# Side-chain changes in an antibody Fv modelled against a muconolactone isomerase domain

An aspartate, exposed on a helix and met by several antibody side chains at once, was the most distinctive residue of this site. The target was a muconolactone isomerase domain-containing protein from Mycobacteriales, and the binder was an antibody Fv. All structures were computed, as was each judgement of whether a change strengthened, weakened or maintained binding; nothing was measured.

Target sequence: MSTLTFLVNHIVERPAELDDHEWDNIVAREREIAAERIRRGMIAGLWRVPGRAANWGLWRVCSAEELHELLTSLPLARWSTFDVHLLARHPLMDPEDT

Starting Fv: VH: DVQLQESGPSLVKPSQTLSLTCSVTGDSISLGLYSWIRKFPGNRLEYMGYVNYEGNAYYNPSLKSRISITRDTSKNQYYLDLNSVTTEDTATYYCANGSGAYWGQGTLVTVSA VL: DIVLTQSPATLSVTPGNSVSLSCRASQSVNGELHWYQQKSHESPRLLIKAVSERVSGIPSRFSGSGSGTDFTLSINSVETEDFGMYFCQQNSSHPVTFGGGTKLEIK

In silico complex, binder last:
């Protein structure tokens, strides 16, 4: 199954109406989902943006439609902004002939 | 397969500090919420508090002045300290993850002179 | 604190019959109502999360229902392994609270 590579900037803005307990539960649920997606190979890398409630994720999924469903189904999606960049394979990353 | 296991003394004298350790394997404690719960004689459960994925702790207000929950992510352990115990603190103490899917086997702590 | 009132306190049943356990909250728990089983000398076991979502590995004879402040755990055709304590728990509002429990015992 061929995959596409996306670089996704995920920015989270905590809503004022949720207290710390409610927020902790939602974030914990999101982290559990993200951990499973990492185990399945859908997320190949994940990095925090220093000083912000944001990360960069390297996603390997089968389609833009799949990525859309995966991002919008996250517990934090309604408080999130996603900037999505489709990436093409770079020839320098191909195996060299020997 | 996530596993949690409580360790610590089974007998504590009144006015002392009850200190327990939860050792976690199969998951990193930095990824979720980890809690302490106790069960009194008579089958009453009390949620004591939790430590979150950033290391911030939240406590049941009934225990706020006496309780501390901390963690050491390098050992994948988190801890309960309950100060100034009385015989009313006699209970079975459990550690559990935030979803309640995984619990330790529990440790009975008796507070007695 | 949200108070969870469980009834009955004790429920005697012949294996093969069906039962319903009640949990009533002092205020809305916004779908954060969970059910645990605890047998003698064992740790609590999560059965149902979020009112009605059965946890993986839990037999289909267990089901949860309810909304607002009134919730029910149903056990169709009780088996001998089902006897023990049952607790509801709310995770909607700090502090997390448990109900007083229902003891399910053989008639």

Residues were numbered sequentially along each chain, without an antibody numbering scheme. Binder residues are labelled heavy-chain or light-chain, and unlabelled residues belong to the target.

In the starting model, the aspartate, D24, was hydrogen-bonded to heavy-chain Y50, N52 and Y53 and touched by heavy-chain L33. Heavy-chain Y58 engaged D20, while light-chain N91 and H94 met H21. Each step was compared with the reference, meaning the best design up to that point.

## 1. Light-chain H94L

Light-chain H94, in CDR-L3, rested against H21. With leucine in its place, predicted affinity was higher, and the change entered the reference.

Leucine kept the contact with H21, although a backbone hydrogen bond between heavy-chain S30 and R31 disappeared. A nonpolar side chain may cover the target's imidazole at a lower desolvation cost than a second histidine.

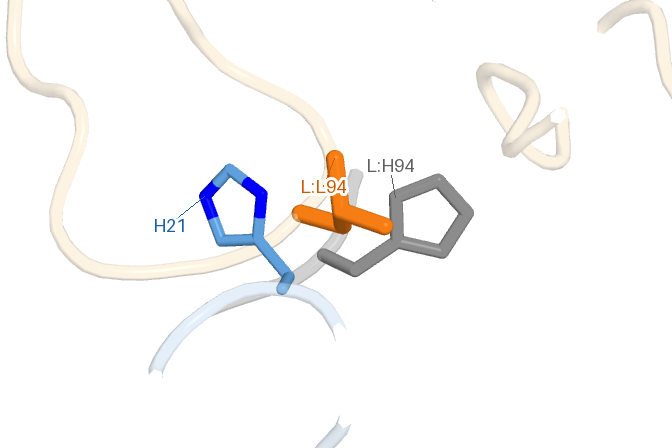
Light-chain H94L beside H21, with the old side chain in gray, the new one in orange and the target residue in blue. The close-ups each come from a single predicted structure, whose polar contacts are dashed; the text counts only contacts that most of the models share.

## 2. Heavy-chain L33K

Heavy-chain L33, in CDR-H1, lay against D24 and A28. The lysine variant was predicted to bind worse and was set aside.

Lysine formed a hydrogen bond to N25 but gave up both leucine contacts, and it made no salt bridge with D24. A compact hydrophobic group probably suited the surface around the small A28 better than a flexible, charged one.

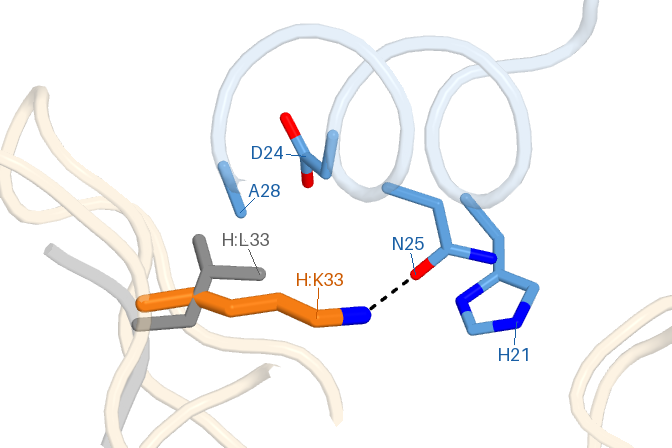
Heavy-chain L33K, shown with H21, D24, N25 and A28.

## 3. Heavy-chain N52S

Heavy-chain N52, in CDR-H2, sat against D24 and hydrogen-bonded to it. Shortening it to serine was predicted to be severely damaging, so asparagine stayed.

The variant could not be placed reliably on the target, leaving no new contacts to interpret. Serine can also donate a hydrogen bond, but it may have lacked the reach of the asparagine amide.

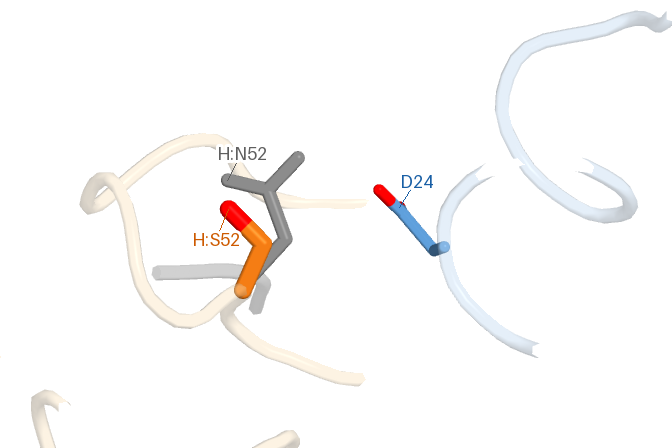
Heavy-chain N52S next to D24.

## 4. Heavy-chain G32F

Heavy-chain G32, in CDR-H1, made no consistent contact with the target. The modelled interface improved with phenylalanine, and the reference now carried this change alongside light-chain H94L.

The new ring leaned against R31 and E32. Both are charged at the tip but have aliphatic stems, which probably offered a surface that glycine had left uncovered.

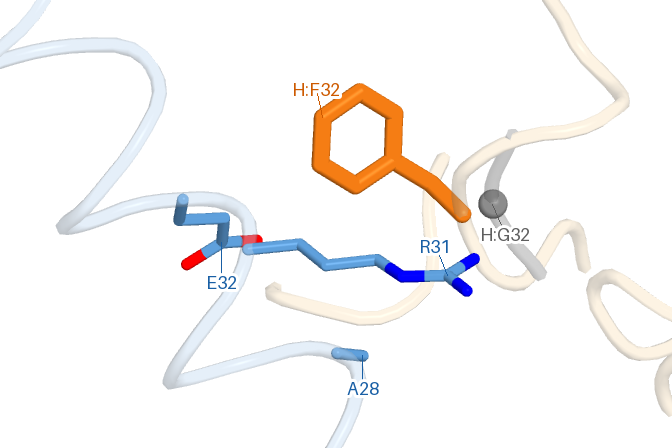
Heavy-chain G32F with A28, R31 and E32.

## 5. Light-chain N91D

Light-chain N91, in CDR-L3, made both backbone and side-chain hydrogen bonds with H21 and N25. Predicted affinity was much lower with aspartate, which was not retained.

Only a marginal contact with N25 remained. Heavy-chain Y53 also lost its close fit against D24, and heavy-chain Y58 disengaged from D20. Aspartate has nearly the shape of asparagine but lacks its side-chain donor, which suggested that the amide chemistry mattered. A negative charge near this acidic stretch may have added to the penalty.

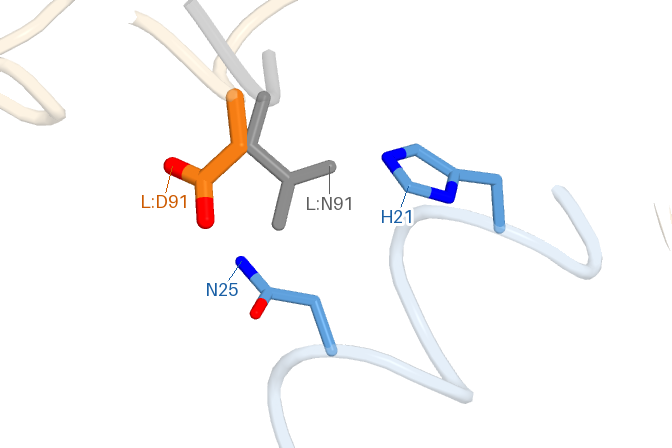
Light-chain N91D alongside H21 and N25.

## 6. Light-chain N91K

Lysine was next substituted for light-chain N91, the hydrogen-bonding partner of H21 and N25. This variant was also predicted to bind far worse, and the reference was unchanged.

Lysine merely grazed the two residues, and heavy-chain Y53 again lost its fit against D24. Since both charges fared badly, loss of the short amide's bonding geometry was a likelier common cause than electrostatic repulsion.

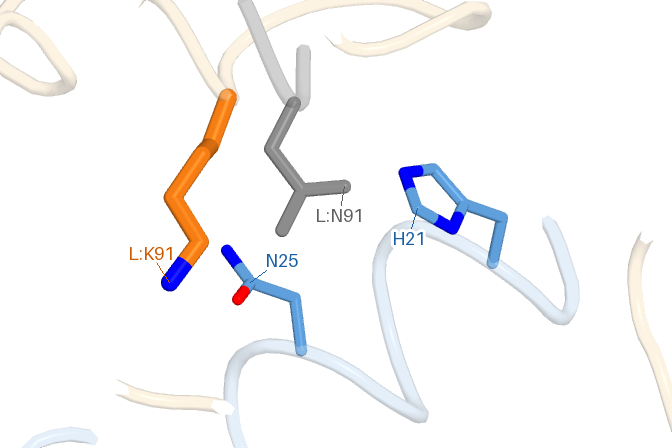
Light-chain N91K, drawn with H21 and N25.

## 7. Light-chain N91Y

Tyrosine replaced the same light-chain asparagine, with its bonds to H21 and N25. The modelled interface deteriorated sharply, and asparagine was kept.

A backbone hydrogen bond to N25 survived, but the side-chain bonds and the link to H21 did not. Acidic, basic and aromatic replacements had all broken the network, consistent with a position that needed a small, neutral group able to donate and accept hydrogen bonds.

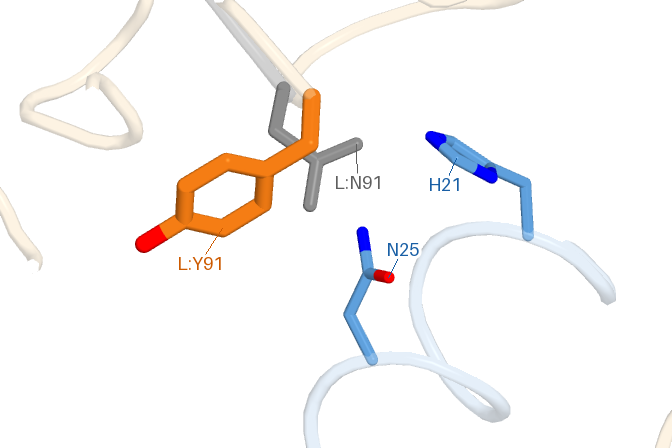
Light-chain N91Y near H21 and N25.

## 8. Heavy-chain L31Y

Heavy-chain L31, in CDR-H1, reached R31 through a backbone hydrogen bond. Tyrosine was predicted to be damaging here and was not carried forward.

The backbone bond persisted, and the tyrosine additionally lay against R31. Aromatic rings often pair well with arginine, so the contacts did not explain this result.

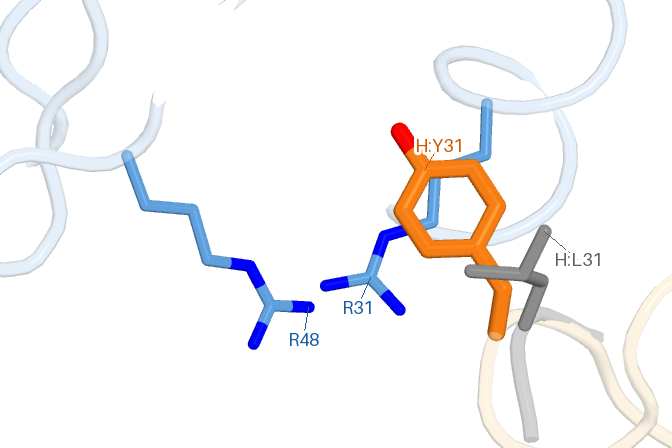
Heavy-chain L31Y with R31 and R48.

## 9. Light-chain S92G

Light-chain S92, in CDR-L3, only brushed H21 and E22. Predicted affinity was much lower with glycine, and serine remained in the reference.

Glycine had no persistent target contact, and heavy-chain Y58 lost both its hydrogen bond and its close contact with D20. So large an effect from a peripheral residue suggested a structural role. Glycine may have loosened the loop that presented the adjacent light-chain N91.

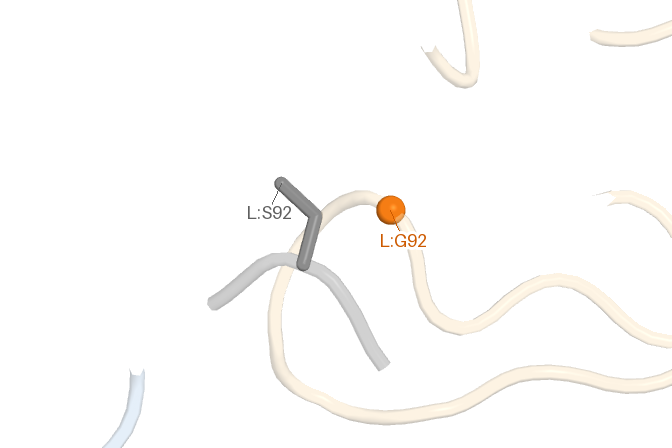
Light-chain S92G, with no target residue near enough to be drawn.

## 10. Heavy-chain Y53N

Heavy-chain Y53, in CDR-H2, hydrogen-bonded to D24 and spanned D24, V27 and R31. With asparagine, the Fv was predicted to bind far worse, and the change was dropped.

Asparagine touched only R31, and the Fv shifted on the target. Heavy-chain F32 now met A35, heavy-chain Y58 met H21, and heavy-chain N97 hydrogen-bonded to E32. Meanwhile, heavy-chain L33 left D24 and heavy-chain Y58 left D20. The broad tyrosine ring had probably fixed the Fv's position along successive helical turns, a role the new contacts did not replace.

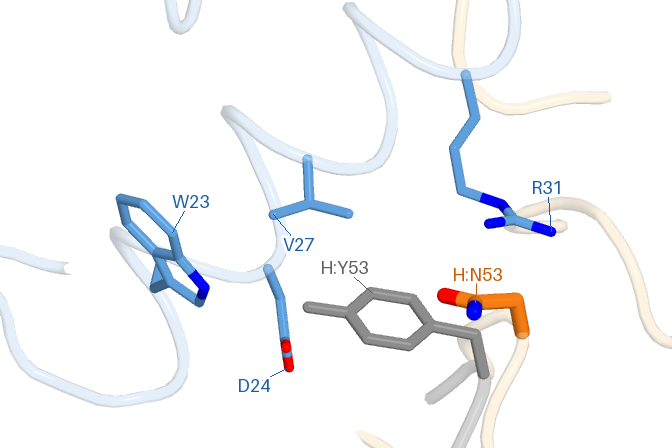
Heavy-chain Y53N among W23, D24, V27 and R31.

## 11. Light-chain S93E

Light-chain S93, in CDR-L3, made only a glancing contact with H21. Glutamate was predicted to be tolerated, with essentially no gain or loss, so the reference stood.

The contact with H21 stayed marginal. The longer, charged side chain may have pointed mostly into solvent, where it would matter little.

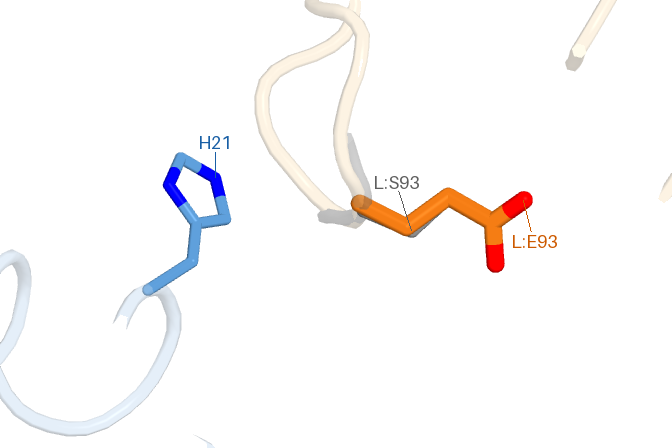
Light-chain S93E beside H21.

## 12. Heavy-chain S99T

Heavy-chain S99, in CDR-H3, lay just within reach of E32. The modelled interface deteriorated with threonine, which was not adopted.

Threonine nevertheless hydrogen-bonded to E32 and sat closely against it. These contacts did not account for the outcome, though a branched side chain may have fitted this short loop poorly.

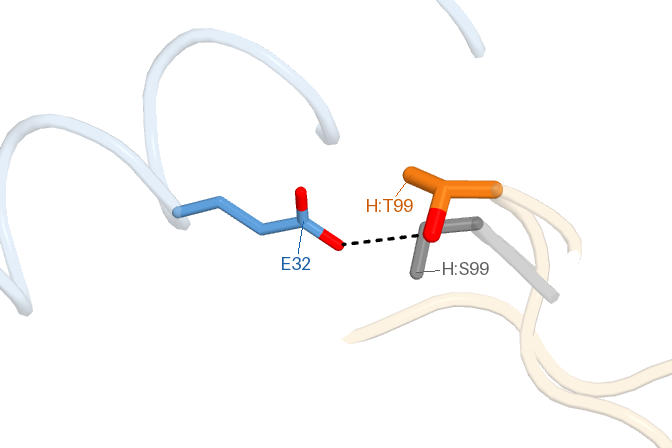
Heavy-chain S99T next to E32.

## 13. Heavy-chain S99A

Alanine removed the hydroxyl of heavy-chain S99, at the fringe of E32. Predicted affinity was lower, and serine was again retained.

Alanine skimmed E32 much as serine had. A polar group may have helped the loop or its hydration, although threonine had shown that a hydroxyl alone was insufficient.

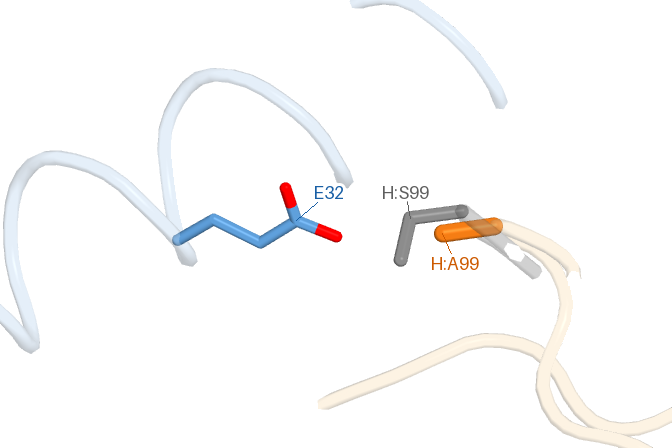
Heavy-chain S99A, shown with E32.

## 14. Heavy-chain Y58R

Heavy-chain Y58, in CDR-H2, lay against D20 and hydrogen-bonded to it. Arginine was predicted to be advantageous and became part of the reference.

It still touched D20, without the hydrogen bond, and formed a salt bridge with D24. Heavy-chain Y50 also gained contact with H21. A long, positively charged side chain plausibly complemented the neighbouring aspartates better than a neutral phenol. Placement seemed important, because lysine at heavy-chain position 33 had formed no such bridge.

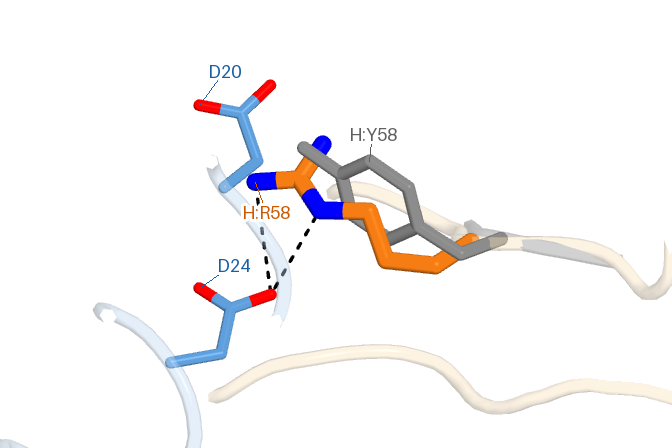
Heavy-chain Y58R with D20 and D24.

## 15. Heavy-chain S99N

Heavy-chain S99, with its faint contact to E32, was changed to asparagine. Predicted affinity was about the same, and the reference kept serine.

Like threonine, asparagine hydrogen-bonded to E32 and pressed against it, so these contacts could not explain why the two differed. The series was compatible with a preference for an unbranched polar group next to the backbone, but did not establish one.

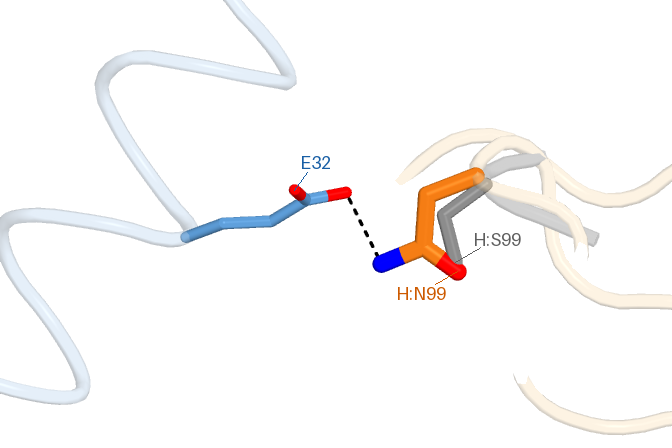
Heavy-chain S99N alongside E32.

## The resulting design and the needs of the site

The best design combined light-chain H94L with heavy-chain G32F+Y58R. It was predicted to bind far better than the starting Fv, and its interface was modelled with confidence.

Final Fv: VH: DVQLQESGPSLVKPSQTLSLTCSVTGDSISLFLYSWIRKFPGNRLEYMGYVNYEGNARYNPSLKSRISITRDTSKNQYYLDLNSVTTEDTATYYCANGSGAYWGQGTLVTVSA VL: DIVLTQSPATLSVTPGNSVSLSCRASQSVNGELHWYQQKSHESPRLLIKAVSERVSGIPSRFSGSGSGTDFTLSINSVETEDFGMYFCQQNSSLPVTFGGGTKLEIK

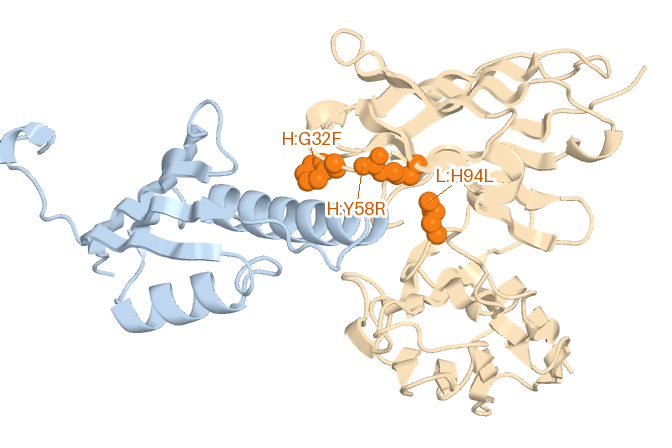
The whole final complex, with the target in pale blue, the binder in pale orange and the side chains that differ from the start as orange spheres.

The predictions favored surrounding D24 with hydrogen-bond donors and a well-placed positive charge, supplied by heavy-chain Y50, N52 and R58. At H21 and N25, they favored the neutral amide of light-chain N91, with serine beside it at light-chain position 92 and leucine at light-chain position 94 covering H21.

Further along the helix, the preference was for hydrophobic and aromatic cover: heavy-chain L33 over D24 and A28, heavy-chain Y53 across D24, V27 and R31, and heavy-chain F32 against R31 and E32. The final model also held a backbone hydrogen bond from heavy-chain L31 to R31 and a salt bridge from light-chain E32 to R29, the latter untested by any change.

The predictions argued most strongly against shortening heavy-chain N52 or Y53, placing a charge or a bulky ring at light-chain position 91, and putting glycine at light-chain position 92. They also disfavored lysine at heavy-chain position 33, tyrosine at heavy-chain position 31, and threonine or alanine at heavy-chain position 99. Added contacts alone did not reliably raise predicted affinity, and the favored changes all left the hydrogen-bonding asparagines at D24, H21 and N25 in place.